Substitutions in an antibody Fv against a Methanohalophilus N-acetyltransferase domain protein

The binder covers a surface of short helices, their neighbouring loops and part of a sheet, where many acidic side chains lie among exposed hydrophobic ones. The target is an N-acetyltransferase domain-containing protein from Methanohalophilus, and the sequence may be just one domain of it. All structures and outcomes here are computer predictions, untested by experiment.

Target: MELVEILWTEGLDSFDEVYQVRKEVFIGEQDVPEELEIDEIDSIATHITLFDKNRPIATGRLFKKNDTYYIGRVCVLSNSRG

Starting Fv: VH: QVQLQQSGAELVKPGASVKLSCKASGYKLKDYAVNWVRQRPEQGLEWIGWINAKYDVTQYNEKFKGKATLTTDTSSSTAYMQLSRLTSEDSAVYFCARIEDIGGFGYWGQGTLVTVSA VL: DIVMTQSPATLSVTPGDRVSLSCRASQSVRKYLHWYQQKSHESPRLLIKYASELASGIPSRFSGSGSGSDFTLSINSVEPEDVGVYYCQNSYGKTYTFGAGTKLELK

Here is the predicted structure of the unmutated complex.
């Protein structure tokens, strides 16, 4: 059984893959979605990126404020949602 | 059109506090962090910190922790920076700034001069 | 904190000169390096974002290059209006830092 690779990164380490997924999810959109935007939180967040054979197919970010964790910028390529 | 309008010059005594404002127009304050930058006379730029109004999350330059406190009021589209326990070394122009939609600070306020004098 | 070192501190030029300004980071900032111009008594103005991308409204005589820890701002043919101080700034780390600036002046 083949498993996807998972990569956890901090801040802007390996952020090109995160941005690639964000951008690819919205190919064909009329408006630029808020989820494509890079903001200052990306520099302090933990990012998860899932790979199918070296291709990034999903991403999300996690950051903490006080005792609350926030998850955002969750993107999954449509052909990989199965 | 994005604009950042800052409050007027301040003349204050050592030991006092001052609260500077930065009013945003042309976008929703919740959509972008407000960054603050200090420039002392004849010197370069120093990043103080940013505040994200959507999550009320801040990041401070360690140098300014305890000196600067960042807040926002989204109903008035205004970011604030309070500077406490002022000394003559705090005399400077203070800018607010926002990234443009890709990166870098593309939008700047006009600056607020703070003068700390006995 | 990531230290940004700019050189030279002052650069005296003649209009028409091609000039290069250096910015070196104490550790890799990848492409998350931005350049600003500040004229006397004005707010800073974004020139270059992400090391090499020209900001909106900036004349094409300005260009940026480099990645990682060594960056260059180039002005192909200096104009008199280019007088001012140029700053690099990293946005890679949790603390954003500026270089000390390079003052560009006319001979």
């Amino acid at each position: 059984m083949e498993l996807v690779e998972i990569l956890w990164t901090e801040g802007l380490d390996s952020f090109d893959e995160v941005y690639q997924v964000r951008k690819e999810v919205f190919i064909g959109e009329q408006d630029v979605p808020e989820e494509l935007e890079i903001d200052e939180i990306d520099s302090i967040a933990t990012h998860i990126t899932l790979f199918d054979k070296n291709r990034p197919i999903a991403t999300g970010r996690l950051f903490k404020k006080n005792d609350t964790y926030y998850i955002g910028r969750v993107c999954v390529l449509s052909n990989s949602r199965g | 059109q994005v604009q950042l309008q800052q409050s007027g010059a301040e003349l204050v005594k050592p030991g006092a506090s001052v609260k500077l404002s930065c009013k945003a127009s042309g976008y929703k304050l919740k959509d972008y962090a407000v960054n603050w930058v200090r420039q002392r006379p004849e010197q370069g730029l120093e990043w103080i910190g940013w505040i994200n109004a959507k999550y009320d999350v801040t990041q401070y330059n360690e140098k300014f922790k305890g000196k600067a406190t960042l807040t926002t009021d989204t109903s008035s589209s205004t970011a604030y920076m309070q500077l406490s326990r002022l000394t003559s070394e705090d005399s400077a122009v203070y800018f607010c700034a926002r990234i443009e939609d890709i990166g870098g600070f593309g939008y700047w306020g006009q600056g607020t001069l703070v003068t700390v004098s006995a | 904190d990531i230290v940004m070192t700019q050189s030279p501190a002052t650069l005296s030029v003649t209009p028409g000169d091609r000039v290069s300004l250096s910015c070196r980071a104490s550790q890799s900032v990848r492409k998350y390096l931005h350049w600003y111009q500040q004229k006397s008594h004005e707010s800073p103005r974004l020139l270059i974002k992400y090391a090499s991308e020209l900001a909106s409204g900036i004349p094409s005589r300005f260009s940026g290059s480099g990645s990682g820890s060594d960056f260059t701002l180039s002005i192909n043919s200096v104009e008199p209006e280019d007088v001012g101080v140029y700053y690099c700034q990293n946005s890679y780390g949790k603390t954003y830092t500026f270089g000390a600036g390079t003052k560009l002046e006319l001979k």

Binder residues carry H: or L: for the heavy or light chain, and target residues have no prefix. Numbering is sequential along each chain. The parent is the best design so far, and it changes only when a mutant beats it.

The first mutant has asparagine in place of H:Asp56, a CDR-H2 residue that makes a salt bridge and a backbone hydrogen bond with Lys65. Judged against the parent, its predicted hold on the target is far looser. No reliable pose emerges. Losing the charge opposite Lys65 is one possibility, but this does not establish that the position needs an acid.

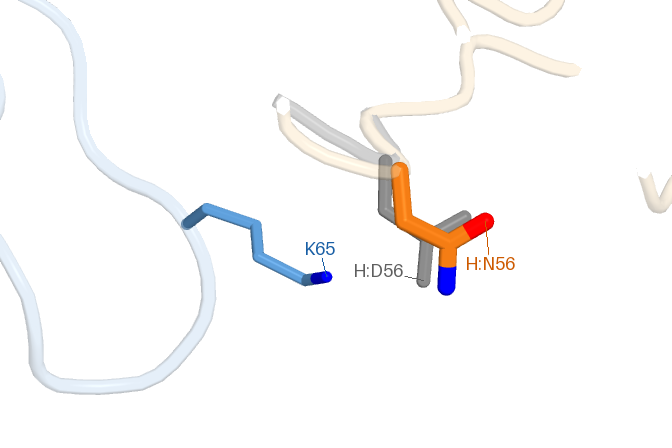
Asparagine in place of H:Asp56 near Lys65, laid onto the parent's pose, with the old side chain gray, the new one orange and target residues blue. Each close-up shows one of several predicted models, with close polar atoms joined by dashes; a bond that most other predictions lack is treated as absent in the text.

Next come glutamate in place of H:Tyr32, which grazes Glu37, glycine in place of H:Asp56, the partner of Lys65, and histidine in place of L:Tyr96, which rests on Glu40. Together they compromise the predicted affinity. The binding mode is uncertain and the blame cannot be divided, though glutamate beside Glu37 plausibly adds repulsion.

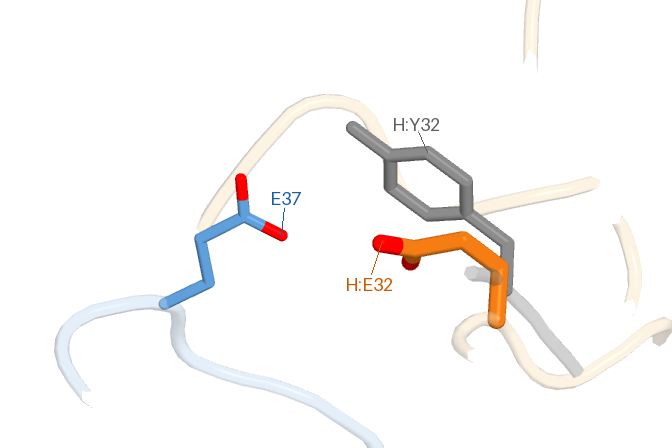
Glutamate in place of H:Tyr32, with Glu37.

In CDR-L1, serine goes in place of L:Arg30, which pairs with Asp16, and tryptophan in place of L:Tyr32, which lies against Leu12. Set against the parent, this is predicted to be an equivalent binder. The tryptophan reaches Phe15 and Ile38 as well, while the serine makes no lasting contact and H:Gln59 leaves Ile44. Gains and losses may cancel.

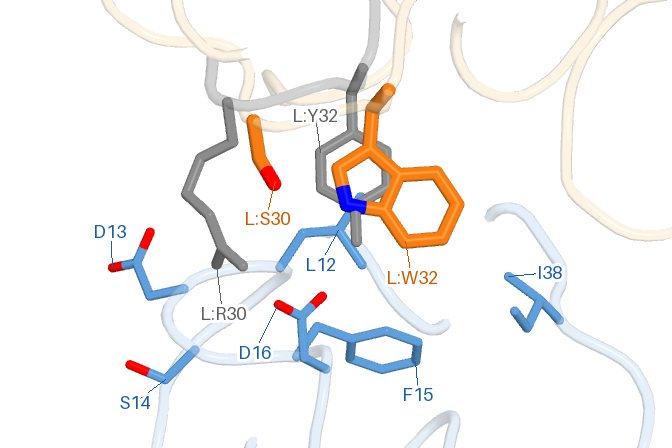
Tryptophan in place of L:Tyr32 and serine in place of L:Arg30, with Leu12, Phe15, Asp16 and Ile38.

In CDR-H3, alanine goes in place of H:Glu100 and serine in place of H:Asp101, neither of which touches the target consistently. This one is a keeper, predicted to bind better, and becomes the parent. The alanine only brushes Glu35, the serine makes no firm contact, and H:Val57 now meets Ile41. The likely benefit is less negative charge facing an acidic surface, since repulsion needs no direct contact.

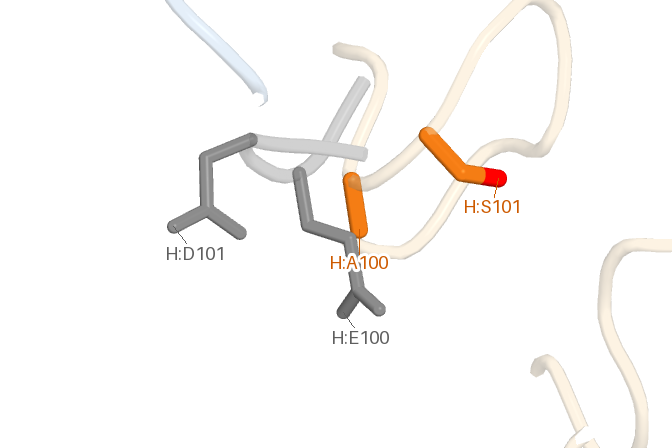
Alanine in place of H:Glu100 and serine in place of H:Asp101, with no target residue close enough to draw.

Now take phenylalanine in place of H:Ile102, alanine in place of H:Gly104 and lysine in place of L:Tyr92. The isoleucine sits on Phe15 and Ile38, the glycine has no regular partner, and the tyrosine, in CDR-L3, contacts Leu12 and hydrogen-bonds to Asp13. The predicted hold is neither firmer nor looser. The phenylalanine lies on Tyr19 and Glu34 instead, and the lysine keeps Leu12 while forming a salt bridge with Asp13. This looks like an even exchange.

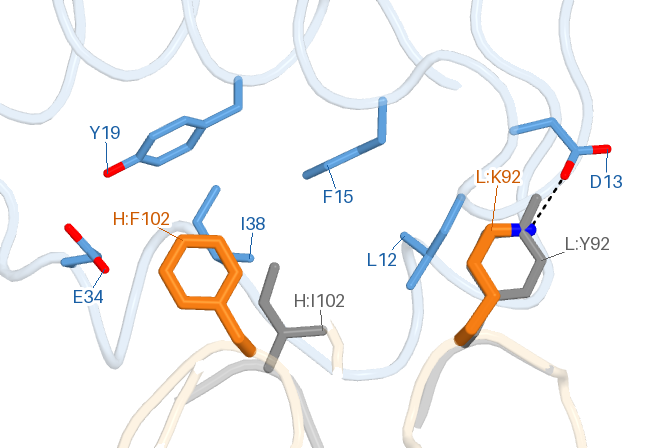
Phenylalanine in place of H:Ile102 and lysine in place of L:Tyr92, with Leu12, Asp13, Phe15, Tyr19, Glu34 and Ile38.

Another mutant has glutamine in place of H:Tyr55, which lies across Ile41, Phe63 and Tyr70, asparagine in place of H:Ile99, which abuts Glu40, and arginine in place of L:Tyr92, by Leu12 and Asp13. Modelled affinity falls. The glutamine misses Tyr70, and the arginine pairs with Asp13 but leaves Leu12. The asparagine hydrogen-bonds to Glu40, yet H:Asn35 and L:Tyr96 lose that residue. The new polar bonds probably do not repay the lost hydrophobic packing.

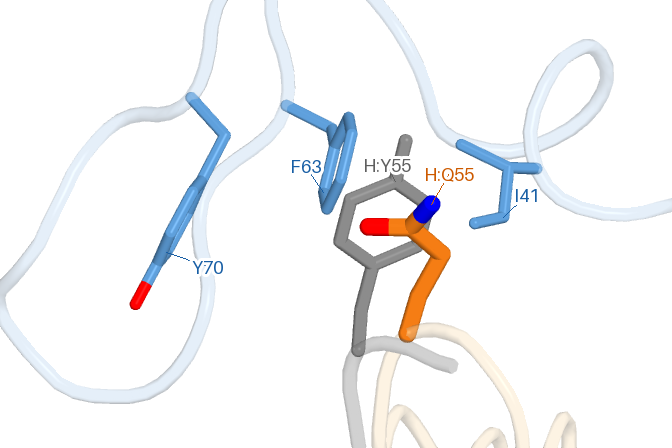
Glutamine in place of H:Tyr55, with Ile41, Phe63 and Tyr70.

Tyrosine in place of H:Ile99, against Glu40, is paired with valine in place of L:Tyr92, against Leu12 and Asp13. The mutant is computed to bind as well as the parent. The new tyrosine spreads over Glu35, Ile38, Asp39 and Glu40 and hydrogen-bonds to the Ile38 backbone, while the valine only skims Leu12. There is apparently room at H:99, though losses on the light chain may offset any gain.

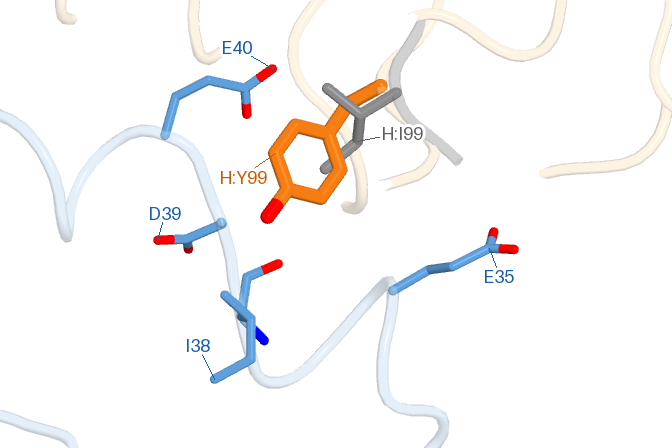
Tyrosine in place of H:Ile99, with Glu35, Ile38, Asp39 and Glu40.

Then come tryptophan in place of H:Tyr32, now resting on Glu35 and Leu36, leucine in place of H:Asn52, on Ile41, and glycine in place of H:Ala100, just touching Glu35. This is one to drop, as it is predicted to bind worse. Each new residue keeps the same partners, but H:Asp31 loses Leu36 and L:Tyr96 loses Glu40. The contacts do not single out a cause.

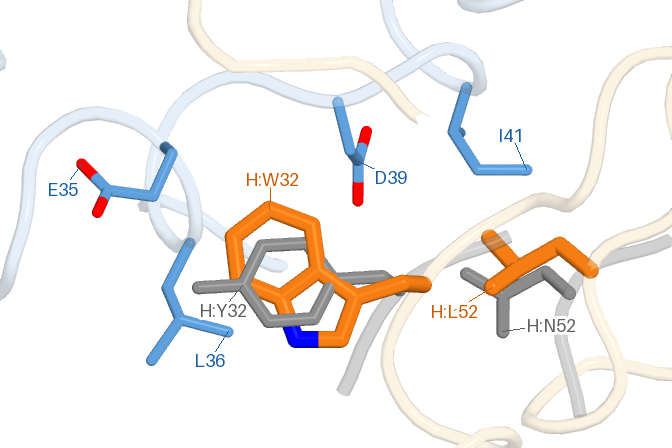
Tryptophan in place of H:Tyr32 and leucine in place of H:Asn52, with Glu35, Leu36, Asp39 and Ile41.

The next mutant carries tyrosine in place of both H:Ala33 and H:Ile99, which flank Glu40, and glutamine in place of L:Arg30, which brushes Leu12, Asp13 and Ser14. Its predicted hold is much looser than the parent's, with no dependable pose. Tyrosine at H:99 is tolerated in the earlier mutant, so crowding of Glu40 by a ring at H:33 is a reasonable suspicion.

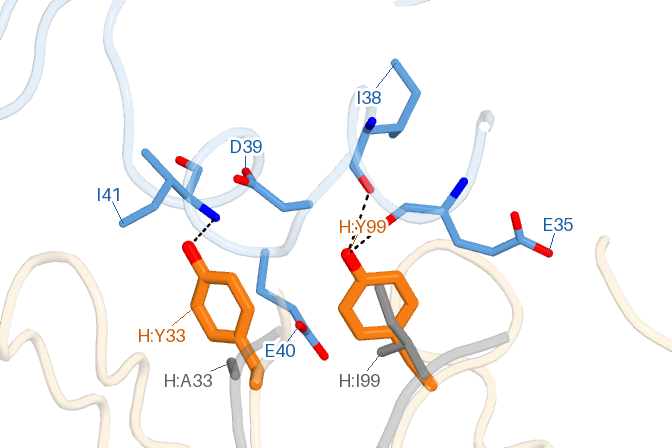
Tyrosine in place of H:Ile99 and H:Ala33, with Glu35, Ile38, Asp39, Glu40 and Ile41.

Leucine goes in place of L:Lys94, which leans on Ile44. Predicted affinity is conserved. The leucine makes only glancing contact with Ser43 and Ile44, and H:Val57 slips off Ile41. Presumably too little of the side chain is buried for hydrophobicity to pay.

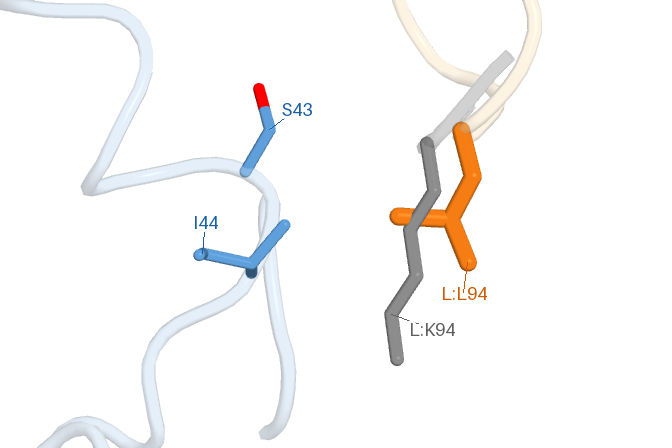
Leucine in place of L:Lys94, with Ser43 and Ile44.

Consider leucine in place of H:Ala33, lysine in place of H:Arg98 and glutamate in place of L:Tyr92. The first two originals lightly touch Glu40 and Glu35 respectively, and the tyrosine engages Leu12 and Asp13. Set against the parent, this is a far weaker binder in the prediction, and its placement is uncertain. Bulk at H:33 is again a suspect, as is an acid facing Asp13.

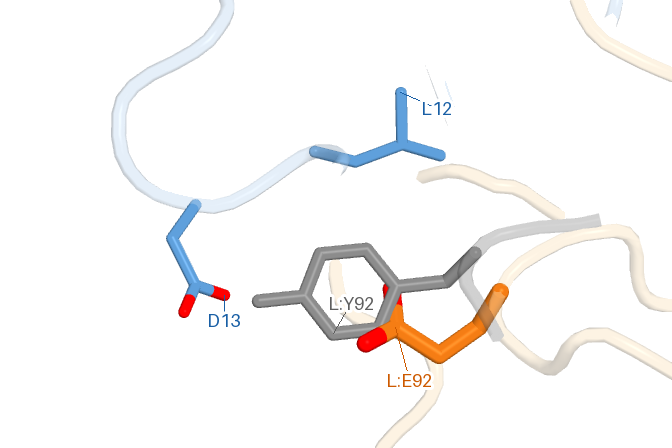
Glutamate in place of L:Tyr92, with Leu12 and Asp13.

Arginine goes in place of H:Ile99, whose partner is Glu40. It is a keeper, with better predicted binding, and gives the new parent. The arginine forms a salt bridge with Glu40, lies along Asp39 and hydrogen-bonds to the backbone of Glu35 and Ile38, although H:Asn35 and L:Tyr96 lose Glu40. A long, positive hydrogen-bond donor seems well matched to this nest of carboxylates and carbonyls, offering a charge that isoleucine, asparagine and tyrosine lack.

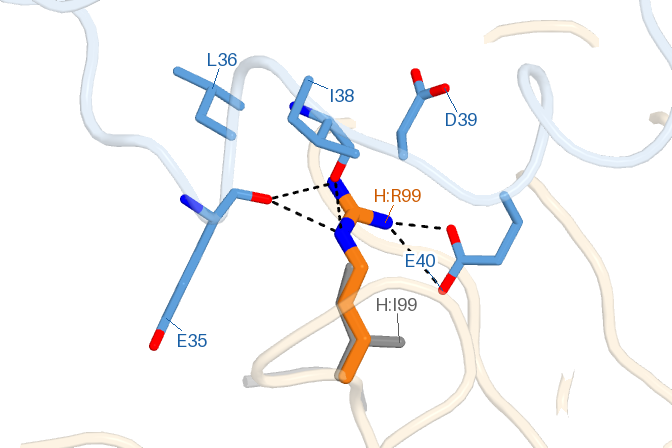
Arginine in place of H:Ile99, with Glu35, Leu36, Ile38, Asp39 and Glu40.

Now asparagine goes in place of H:Tyr32, which covers Glu35 and Leu36, and lysine in place of H:Tyr55, which covers Ile41, Phe63 and Tyr70. The modelled hold is far looser. The asparagine hardly reaches Glu35, and H:Arg98 loses its salt bridge to that residue. The lysine keeps Ile41 and Phe63 and makes a backbone hydrogen bond with Lys65, but misses Tyr70. Removing both rings probably costs too much packing.

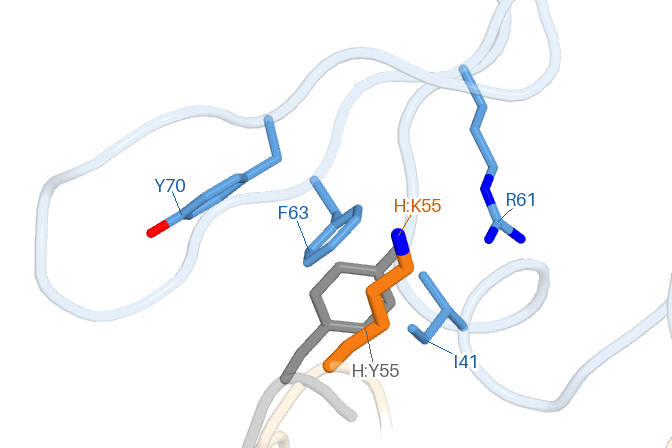
Lysine in place of H:Tyr55, with Ile41, Arg61, Phe63 and Tyr70.

Lysine in place of L:Tyr92, the neighbour of Leu12 and Asp13, now appears alone. Computed affinity is unchanged. The lysine stays against Leu12 and turns the hydrogen bond with Asp13 into a salt bridge, which may be worth little if it remains exposed to water.

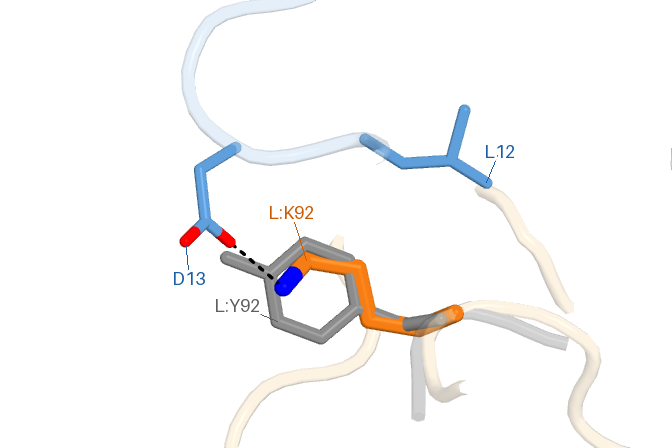
Lysine in place of L:Tyr92, with Leu12 and Asp13.

The following mutant has phenylalanine in place of H:Tyr32, on Glu35 and Leu36, with leucine in place of H:Gly103 and alanine in place of H:Gly104, neither glycine having a stable contact. It is predicted to be a stronger binder and becomes the parent. The phenylalanine keeps the same partners, the leucine settles on Asp39 and Glu40, and the alanine stays clear. H:Asn35 regains Glu40, H:Arg99 adds the Leu36 backbone and H:Ser101 meets Glu34, while H:Ile102 leaves Leu12, Phe15 and Ile38. Extra packing and a stiffer CDR-H3 could both contribute, but no substitution is isolated.

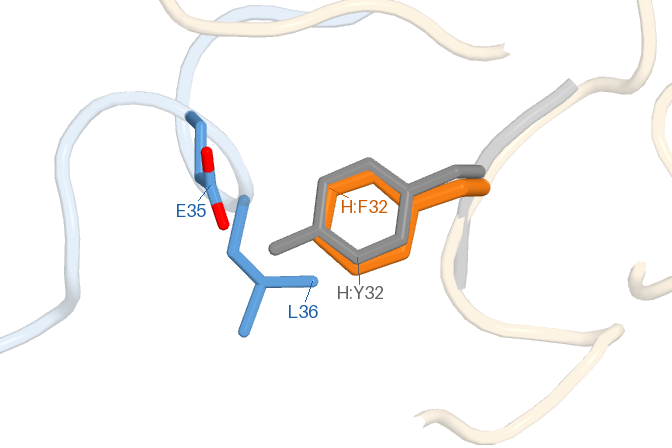
Phenylalanine in place of H:Tyr32, with Glu35 and Leu36.

Tyrosine goes in place of H:Asp56, which still has its salt bridge and backbone hydrogen bond with Lys65. The prediction is no gain, no loss. Only the backbone bond remains, so the charge appears dispensable in this parent. The contacts do not explain why asparagine fares so much worse in the starting design.

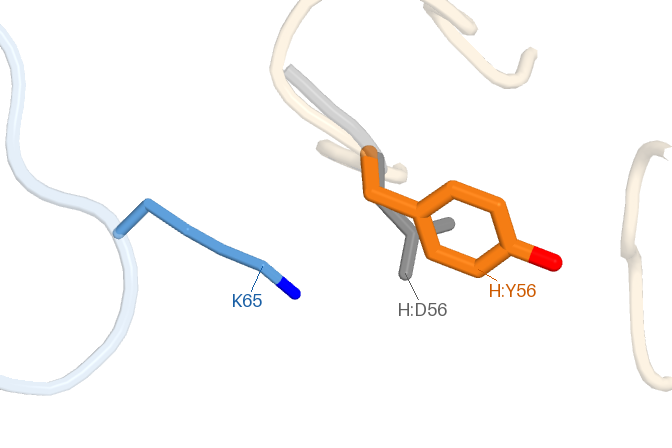
Tyrosine in place of H:Asp56, with Lys65.

Next are leucine in place of H:Val57, against Lys65, phenylalanine in place of H:Ile102, now against Tyr19 and Glu34, and tryptophan in place of L:Tyr32, against Leu12. Judged against the parent, the predicted hold is firmer, and all three carry forward. The leucine adds Ile41 and Phe63, the tryptophan adds Phe15, the phenylalanine keeps its partners, and H:Leu103 reaches Ile38. Fuller hydrophobic coverage is the likely reason. Both aromatic substitutions occur in earlier neutral mutants, but those have other parents and companions, so the leucine cannot take sole credit.

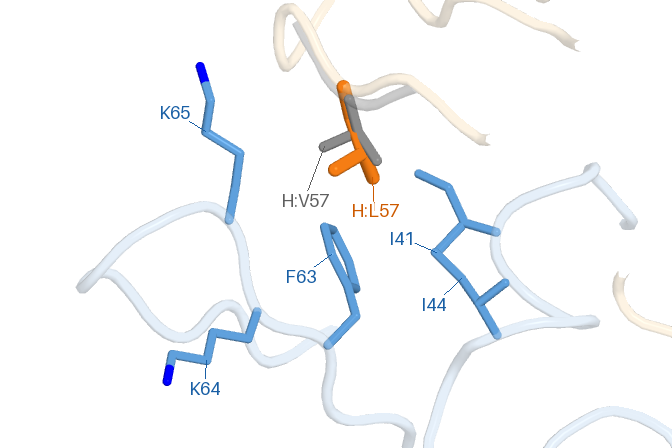
Leucine in place of H:Val57, with Ile41, Ile44, Phe63, Lys64 and Lys65.

Serine in place of H:Asn35, which hydrogen-bonds to Glu40, comes with tyrosine in place of L:Ser91, which grazes Leu12, and asparagine in place of L:Tyr92, which lies on Leu12 and Asp13. Predicted affinity is severely compromised. The new tyrosine contacts Leu12 and hydrogen-bonds to Ser43, but the other two disengage. H:Trp50 and H:Leu57 also lose Ile41, and H:Gln59 loses Ile44, suggesting that the added ring may lever the heavy chain off that helix.

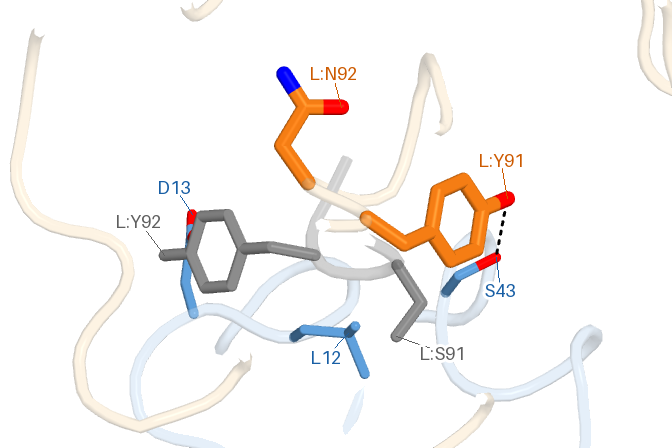
Tyrosine in place of L:Ser91 and asparagine in place of L:Tyr92, with Leu12, Asp13 and Ser43.

The best design is therefore the last parent, which has a confidently modelled interface and is predicted to bind far better than the start. It carries H:Phe32, H:Leu57, H:Arg99, H:Ala100, H:Ser101, H:Phe102, H:Leu103, H:Ala104 and L:Trp32.

Final Fv: VH: QVQLQQSGAELVKPGASVKLSCKASGYKLKDFAVNWVRQRPEQGLEWIGWINAKYDLTQYNEKFKGKATLTTDTSSSTAYMQLSRLTSEDSAVYFCARRASFLAFGYWGQGTLVTVSA VL: DIVMTQSPATLSVTPGDRVSLSCRASQSVRKWLHWYQQKSHESPRLLIKYASELASGIPSRFSGSGSGSDFTLSINSVEPEDVGVYYCQNSYGKTYTFGAGTKLELK

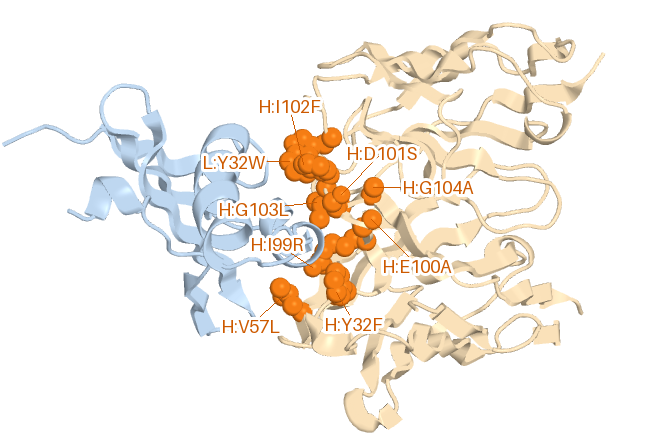
The whole final complex, with the target pale blue, the binder pale orange and side chains that differ from the start as orange spheres.

For this target, the predictions favor positive charge aimed into the acidic stretch from Glu34 to Glu40, with hydrophobic packing around it. Arginine at H:99 has the clearest support, pairing with Glu40 and the nearby backbone. H:Asn35 and a small H:Ala33 also meet Glu40, H:Arg98 pairs with Glu35, and small neutral residues are preferred to acids at H:100 and H:101.

The favored packing, inferred mostly from combined substitutions, puts H:Trp50, H:Tyr55 and H:Leu57 over the patch formed by Ile41, Ile44, Phe63 and Tyr70. It adds H:Phe32 on Leu36, H:Phe102 on Tyr19, H:Leu103 along Ile38 to Glu40, and L:Trp32 on Leu12 and Phe15. Lysine at L:92, leucine at L:94 and tyrosine at H:56 are tolerated without predicted gain.

The predictions argue against asparagine at H:56, at least in the starting design. With less certainty, they also disfavor bulk at H:33 or L:91, shortening H:Asn35, replacing the ring at H:32 or H:55 with a polar side chain, and adding acids opposite the target's own.